# A helical minibinder against a Nostoc tetratricopeptide repeat protein

A tryptophan, the only one in the target sequence, marks one end of the binding site on this tetratricopeptide repeat protein from Nostoc. From there the surface runs past a neighbouring phenylalanine and tyrosine to the chain's C-terminal tail. Nothing here comes from experiment: every structure and every effect on binding is predicted.

Target sequence: MASAKEFFQKGREFDIEGQHQGAIAEYTRAIKLAPNYVEAYFYRGNAIALEGQPQKGIEDLQKAAAILESQGQSEWAAAMRQQEEIIREGIQDGEF

Starting binder, 88 residues: SKENDAEFEELVGQLEEVVEFVLETIELPDAEEIMDLYSKTLEAGDKMAGGSKKDLILLSNEAADVLFAIRKAMLEVEAEEAAESGEN

Predicted complex (target, then binder):
């Protein structure tokens, strides 16, 4: 039986190989099994942005930040918000 | 672009500050794994001159590998410390 971590790790393998759509599918399976899987939201958000949908990618990063804040991990949530800013700057600059 | 180059440098610099502070201050489990991931990220960052926003996102994935490994290790330490001090 595949676990959320196993789906997540398969997603990371797809990302490393440049197969971001496959990564998105695996991260989505991980999130279905573990809805508060912060790492899966972070990497899925980036993969979605790399596939040309940066606004949707930002939504995943916002979810990651919200989960971390709910756990009292504000410094880690700030890292997620910094990644949102990177993507927003790319949208403003027309780089997606 | 030149603007993206500054962002590459800022990302790597922020990661360096976190890694050096944590490893000098806290004895973490998985320190060897964290250092391996960090070295890989530094090597990737050295190659980013003139890179695109997509290249910056790819570098941020490698930096995040380091940060999430640190977070996992710190949560394990915090859980052990809470159990030891919270018993009394």
């Amino acid at each position: 039986m595949a676990s959320a971590k196993e789906f997540f790790q398969k997603g990371r393998e797809f990302d490393i190989e440049g197969q971001h759509q496959g990564a998105i599918a695996e991260y989505t399976r991980a999130i279905k099994l573990a809805p508060n899987y912060v790492e899966a939201y972070f990497y899925r958000g980036n993969a979605i942005a790399l596939e040309g949908q940066p606004q949707k990618g930002i939504e995943d990063l916002q979810k990651a930040a919200a989960i971390l804040e709910s756990q009292g991990q504000s410094e880690w949530a700030a890292a997620m918000r910094q990644q949102e800013e990177i993507i927003r700057e790319g949208i403003q600059d027309g780089e997606f | 672009s030149k603007e993206n180059d500054a962002e590459f440098e800022e990302l790597v610099g922020q990661l360096e500050e976190v890694v050096e502070f944590v490893l000098e201050t806290i004895e973490l489990p998985d320190a060897e794994e964290i250092m391996d991931l960090y070295s890989k990220t530094l090597e990737a960052g050295d190659k980013m001159a003139g890179g695109s926003k997509k290249d910056l996102i790819l570098l941020s994935n490698e930096a995040a590998d380091v940060l999430f490994a640190i977070r996992k290790a710190m949560l394990e330490v915090e859980a052990e410390e809470a159990a030891e001090s919270g018993e009394n």

The binder lays its third helix along the site. Its Ile57 sits against target Asn46, Leu50 and Phe96, its Ala64 and Phe68 cover target Phe42 and Tyr43, and its Leu67, Ile70 and Arg71 meet target Trp76. Each variant is made from, and compared with, the working design, meaning the best so far. All substitutions are in the binder.

## Gln14Asn + Ala64Arg

With Gln14Asn + Ala64Arg, predicted binding is weaker. The shorter Asn14 loses the hydrogen bond to target Gln82. Arg64 bonds to that glutamine instead, and to the backbone of target Ala79, but gives up packing on target Tyr43, while binder Ser60 loses its bond to target Asn46. The new contacts apparently fail to repay these losses.

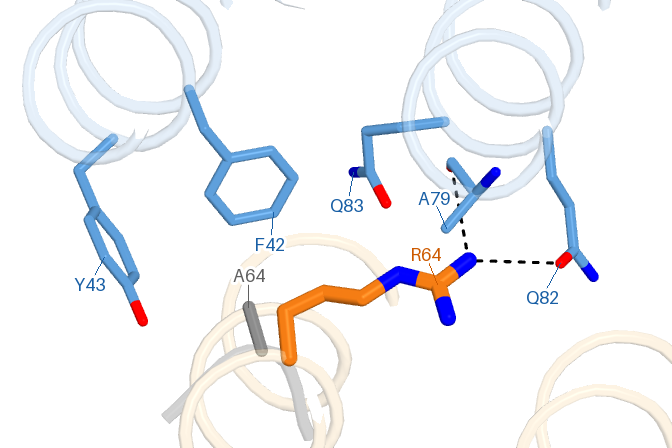
Ala64Arg near target Phe42, Tyr43, Ala79 and Gln82, with the old side chain gray, the new one orange and target residues blue. Dashes in these pictures mark polar contacts in a single prediction; only those that persist from model to model count as bonds in the text.

## Leu56Ile + Arg71Glu

Leu56Ile + Arg71Glu is predicted to bind more weakly. Either side chain at 56 touches target Ile86. Arg71, however, lies against target Leu68 and Trp76 and hydrogen-bonds to target Gln71 and Gln73. Glutamate does none of this and brings negative charge near target Glu39, making it the likelier cause.

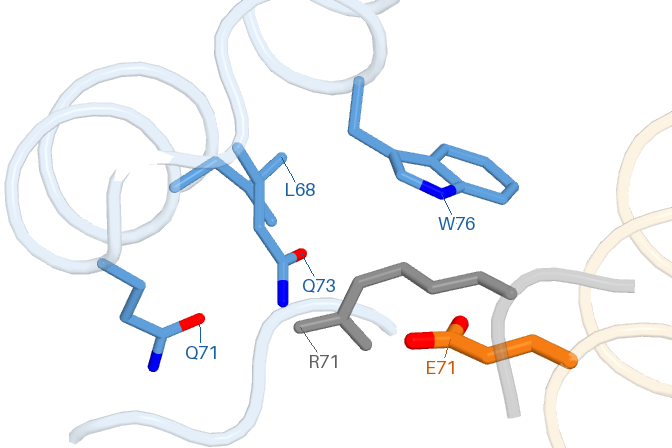
Arg71Glu with target Leu68, Gln71, Gln73 and Trp76.

## Asn4Asp + Ser60Ala

Asn4Asp + Ser60Ala weakens predicted binding. Asn4 hydrogen-bonds to target Glu95, whereas aspartate puts a like charge beside target Asp93 and Glu95. Ala60 lacks the hydroxyl that bonds to target Asn46 and Gln83, and offers little contact in return. Either change could contribute.

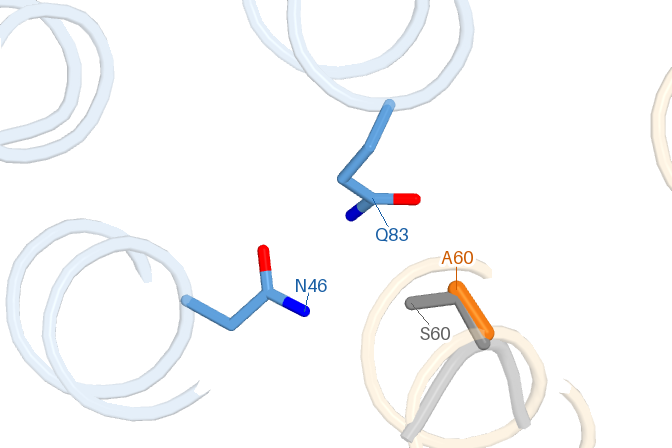
Ser60Ala beside target Asn46 and Gln83.

## Leu58Phe + Ile70Val

Predicted binding is weaker for Leu58Phe + Ile70Val. Leu58 rests on target Leu50, but the phenylalanine loses that contact and only grazes target Asp15. Val70 still reaches target Trp76, with one carbon fewer. A poorer hydrophobic fit is plausible at both positions.

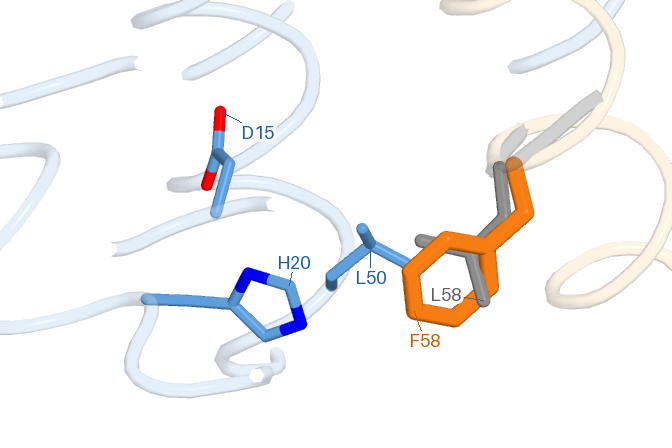
Leu58Phe with target Asp15, His20 and Leu50.

## Ile57Asn + Phe68Met

Ile57Asn + Phe68Met is predicted to bind far more weakly. Ile57 normally nestles against target Asn46, Leu50 and Phe96, and Phe68 among target Val38, Glu39, Phe42, Tyr43 and Met80. The variant cannot be placed reliably on the target. Disturbing both hydrophobic anchors probably explains this, though their shares cannot be separated.

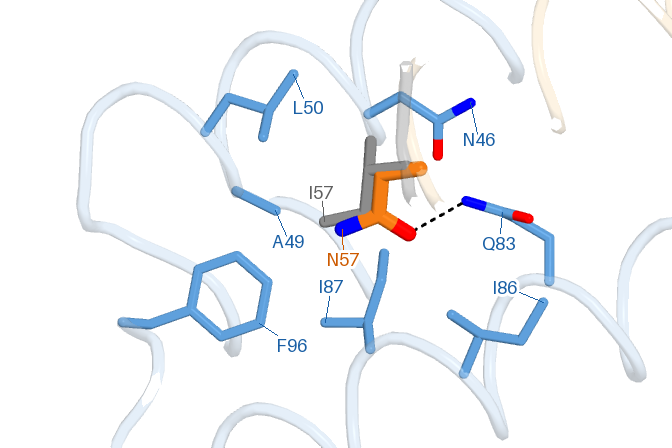
Ile57Asn with target Asn46, Leu50, Ile86 and Phe96.

## Gly13Ser + Ala64Met

Gly13Ser + Ala64Met leaves predicted binding about the same, and is not carried forward. Position 13 makes no lasting target contact either way. Met64 keeps target Phe42 and trades target Tyr43 for Met80, which binder Phe68 stops touching. Packing seems merely to be redistributed.

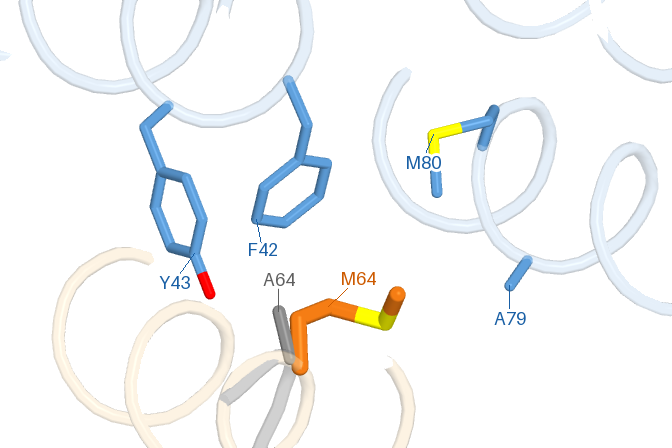
Ala64Met among target Phe42, Tyr43, Ala79 and Met80.

## Glu10Leu + Ala64Tyr

With Glu10Leu + Ala64Tyr, predicted binding is essentially unchanged, so the working design stands. Position 10 stays off the interface. Tyr64 spreads over target Phe42, Ala79 and Met80, but binder Phe68 loses target Val38 and binder Ile70 loses target Trp76. A ring fits here, apparently at its neighbours' expense.

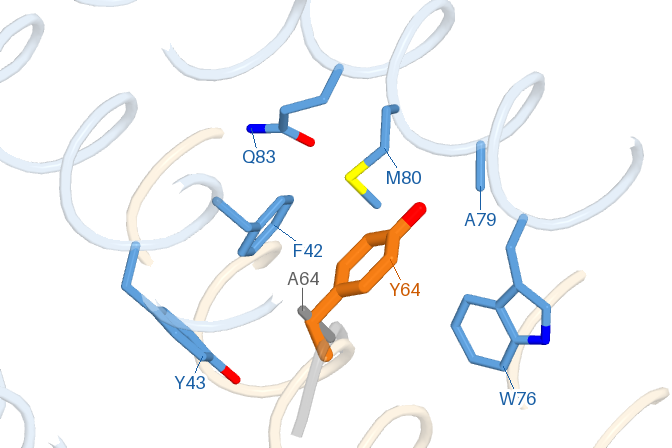
Ala64Tyr with target Phe42, Tyr43, Ala79 and Met80.

## Ile57Met + Asn61Leu

The Ile57Met + Asn61Leu variant has weaker predicted binding. Met57 keeps the isoleucine's partners and adds target Ile87. Leu61 touches target Phe42, Tyr43 and Asn46 but cannot reproduce the asparagine's hydrogen bond to Asn46, and binder Ser60 loses its own bond there. Extra packing may be poor compensation for leaving that target amide without these partners.

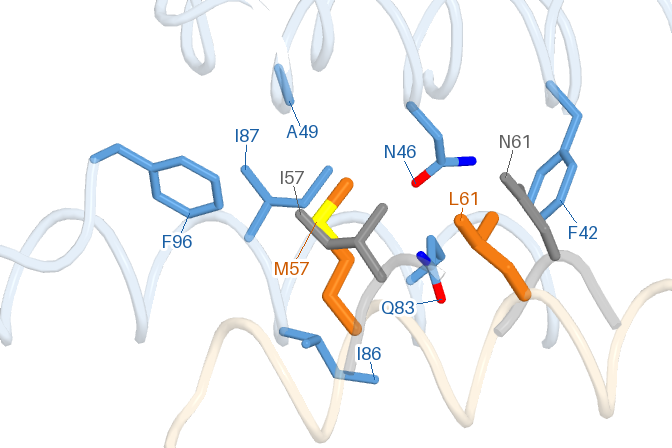
Ile57Met and Asn61Leu near target Phe42, Asn46, Ile87 and Phe96.

## Asn4His + Ala64Val

Asn4His + Ala64Val is predicted to bind more weakly. His4 exchanges the bond to target Glu95 for one to target Asp93. Val64 holds target Phe42 but not Tyr43, and binder Leu67 and Ile70 no longer pack against target Trp76. Perhaps the branched valine alters how the helix sits.

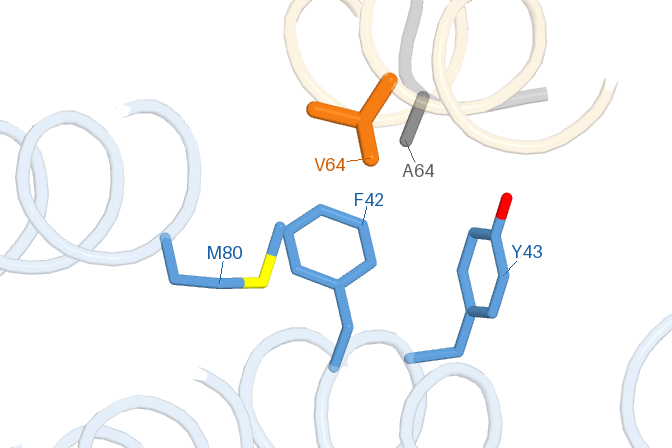
Ala64Val beside target Phe42, Tyr43 and Met80.

## Asp65Trp + Phe68Tyr

Predicted binding is much weaker with Asp65Trp + Phe68Tyr. The binder adopts a different pose, without Asp65's salt bridge to target Arg12 or its hydrogen bonds to target Tyr43. Trp65 takes over the pocket that held Phe68, and Tyr68 moves to target Leu68, Gln73 and Trp76. This rearrangement probably carries the cost, which cannot be assigned to either substitution alone.

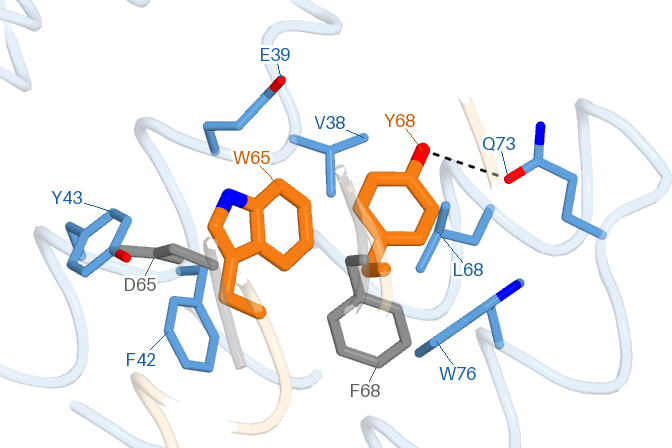
Asp65Trp and Phe68Tyr near target Phe42, Tyr43 and Trp76, with the old binder laid onto the new pose.

## Lys54Phe + Asp65Val

Lys54Phe + Asp65Val gives weaker predicted binding. Phe54 keeps the lysine's contact with target Leu50 and adds target Phe96. Val65 retains only the backbone hydrogen bond to target Tyr43, losing the side-chain bond and the salt bridge to target Arg12. Valine seems too short to offer packing in their place.

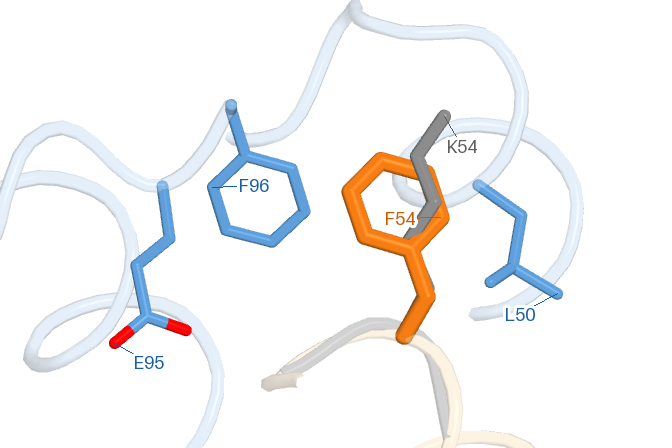
Lys54Phe with target Leu50, Glu95 and Phe96.

## Ala64Leu + Asp65Leu

For Ala64Leu + Asp65Leu, predicted binding is far weaker. The original pair engages target Arg12, Phe42 and Tyr43; with the leucines, no dependable binding arrangement emerges. Crowding and lost polar bonds are possible reasons, but there are no trustworthy new contacts to confirm either.

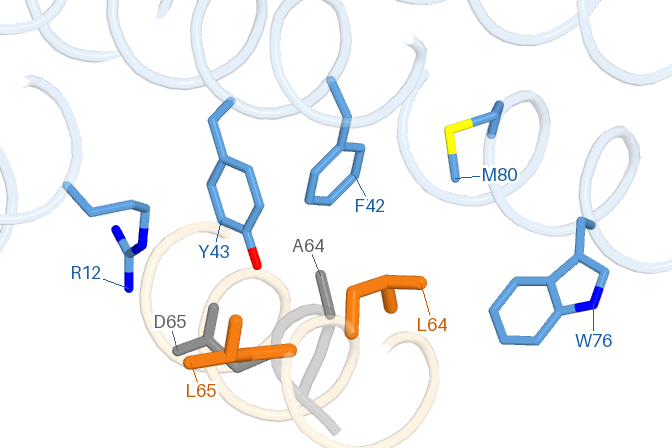
Ala64Leu and Asp65Leu with target Arg12, Phe42 and Tyr43.

## Gln14Tyr + Asn61Val

Gln14Tyr + Asn61Val weakens predicted binding. Tyr14 gives up the bond to target Gln82 and finds no steady replacement. Val61 touches target Tyr43 and Asn46, but neither it nor binder Ser60 now hydrogen-bonds to Asn46. The echo of Leu61 suggests that position 61 needs its polar group.

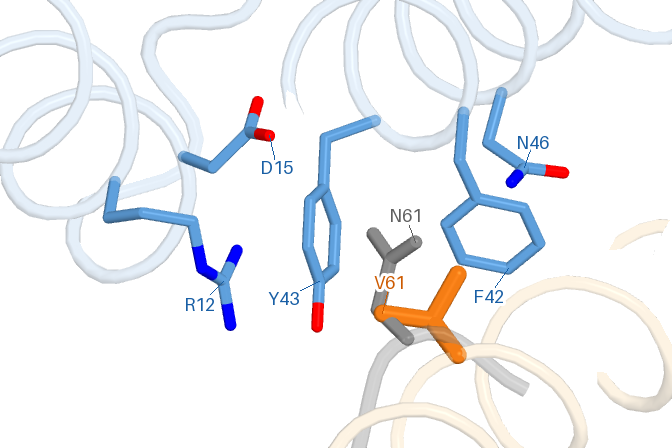
Asn61Val near target Phe42, Tyr43 and Asn46.

## Asp5Glu + Glu78Ala

Asp5Glu + Glu78Ala is predicted to bind more tightly, and becomes the working design. Neither position 5, in the first helix, nor 78, in the third, has a persistent target contact before or after. The contacts therefore do not explain the gain.

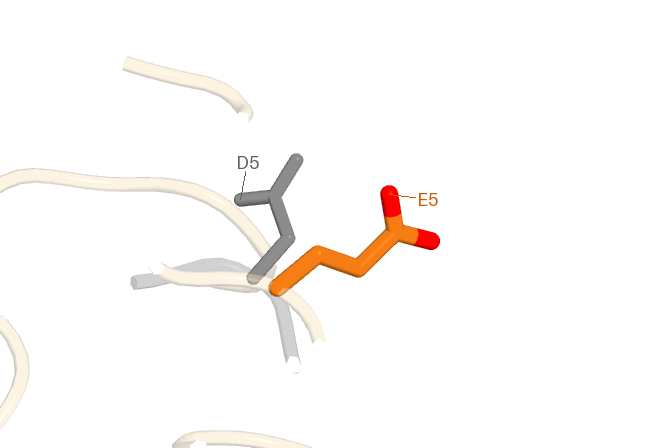
Asp5Glu, with no target residue close enough to draw.

## Asn4Asp + Ser60Ala, revisited

On the new working design, Asn4Asp + Ser60Ala makes predicted binding much weaker. Asn4 now only brushes target Glu95, yet Asp4 still sets a like charge beside it. Ala60 again forfeits the bonds to target Asn46 and Gln83. Repulsion and uncompensated loss of bonding remain the likely causes.

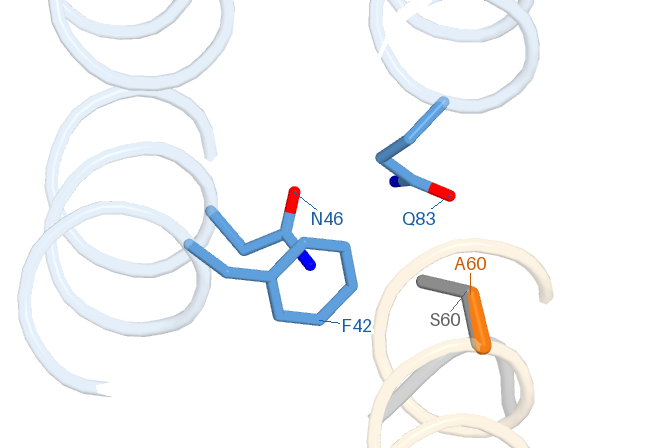
Ser60Ala with target Phe42, Asn46 and Gln83.

## Ser60Thr + Phe68His

Predicted binding is weaker with Ser60Thr + Phe68His. Thr60 bonds to target Gln83 but no longer to Asn46. His68 touches and hydrogen-bonds to target Glu39, abandoning the pocket's hydrophobic walls, and binder Arg71 loses its bonds to target Gln71 and Gln73. A smaller, polar ring appears to fill this pocket poorly.

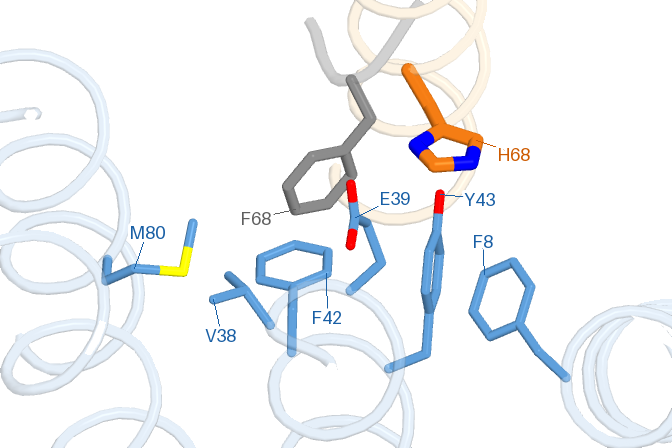
Phe68His among target Val38, Glu39, Phe42, Tyr43 and Met80.

## Glu7Ala + Phe68Glu

Glu7Ala + Phe68Glu is predicted to bind far more weakly. Ala7 removes a like charge near target Glu89, but Glu68 creates one near target Glu39 and loses all the phenylalanine's packing. Binder Ile70 also parts from target Trp76, and Arg71 loses its hydrogen bonds. Any relief at position 7 is presumably overwhelmed.

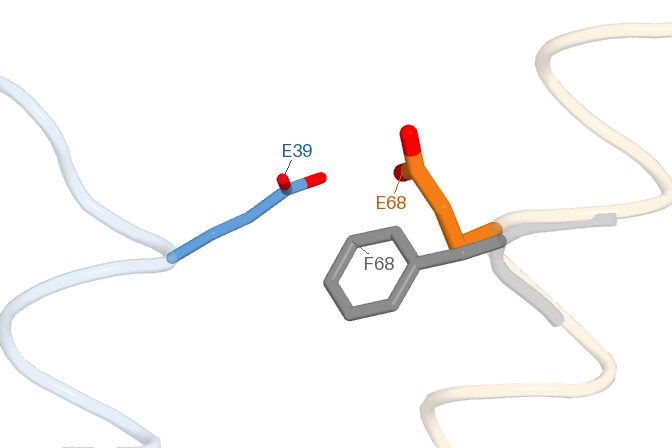
Phe68Glu beside target Glu39, with the old binder laid onto the new pose.

## Ser60Met + Asp65Trp

With Ser60Met + Asp65Trp, predicted binding is much stronger, and both substitutions join the working design. Trp65 trades the salt bridge for packing against target Phe8, Arg12 and Tyr43, keeping the backbone bond to Tyr43. An indole suits such a patch of aromatic rings and arginine, and this time binder Phe68 stays in its pocket.

Met60 loses the serine's hydrogen bonds and only skims target Gln83 and Ile86. Meanwhile the binder's second helix gains contacts, with Ala31 meeting target Glu75 and Met35 meeting target Glu75 and Ala79. The broader interface plausibly outweighs the lost polar bonds, though neither substitution is tested alone.

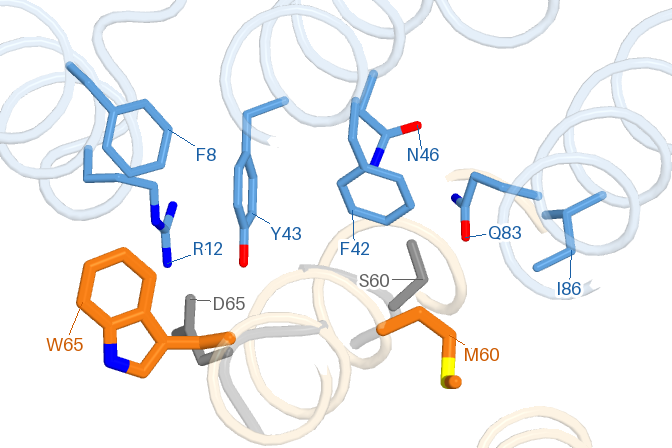
Ser60Met and Asp65Trp with target Phe8, Arg12, Tyr43, Gln83 and Ile86.

## Glu32Ala + Met48Tyr

Glu32Ala + Met48Tyr makes predicted binding far weaker. Both lie in the second helix, where Glu32 scarcely reaches target Glu75, and Met48 and both replacements make no steady target contact. Yet binder Ala31 and Met35 lose their hold on target Glu75 and Ala79. The effect looks indirect, perhaps through a shift of that helix.

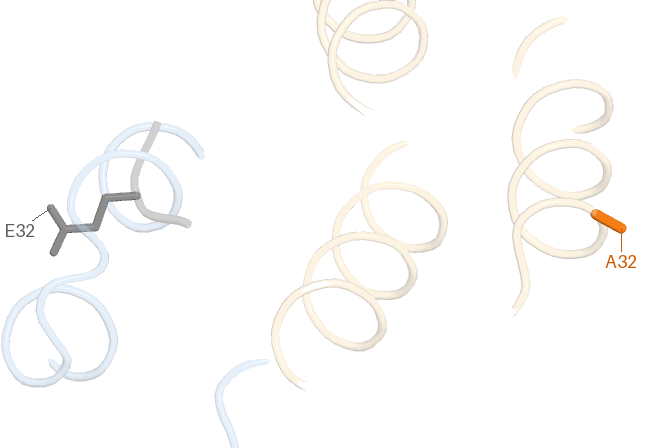
Glu32Ala, with the old binder laid onto the new pose and no target residue near enough to draw.

## The resulting design

The best design overall carries Asp5Glu + Ser60Met + Asp65Trp + Glu78Ala. It is predicted to bind far more tightly than the starting binder, with a confidently modelled interface.

Final sequence: SKENEAEFEELVGQLEEVVEFVLETIELPDAEEIMDLYSKTLEAGDKMAGGSKKDLILLMNEAAWVLFAIRKAMLEVAAEEAAESGEN

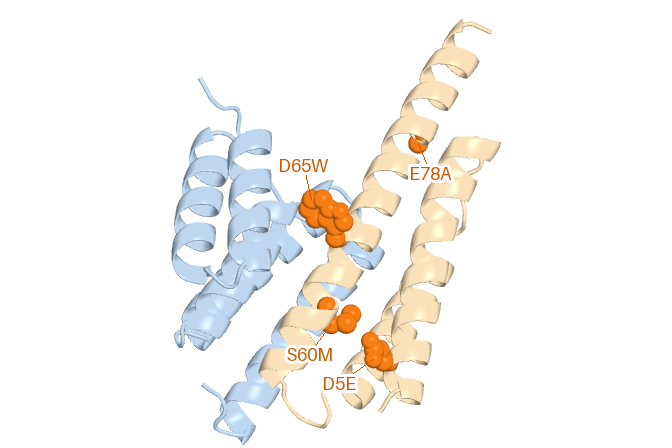
The final complex, with the target pale blue, the binder pale orange and side chains that differ from the start as orange spheres.

## What this target wants from a binder

Because substitutions come in pairs, preferences at single positions are inferences. The predictions favor a third helix anchored by an aliphatic residue at 57, against target Leu50 and Phe96, and phenylalanine at 68, in the pocket around target Phe42 and Tyr43. They favor tryptophan at 65, over target Phe8 and Arg12, when binder Met60 and Phe68 accompany it.

Around these, they favor leucine at 58, asparagine at 61 to bond with target Asn46, and binder Leu67, Ile70 and Arg71 around target Trp76. Alanine suffices at 64, where variants with methionine or tyrosine gain nothing. The second helix adds a supporting surface across target Glu75, Ala79 and Gln82.

The predictions argue against polar residues at the hydrophobic anchors, aliphatic replacements at 61 or 65, and new acidic side chains near target Glu39, Asp93 or Glu95. They also argue against changes that loosen the second helix's contacts, even at positions that hardly meet the target.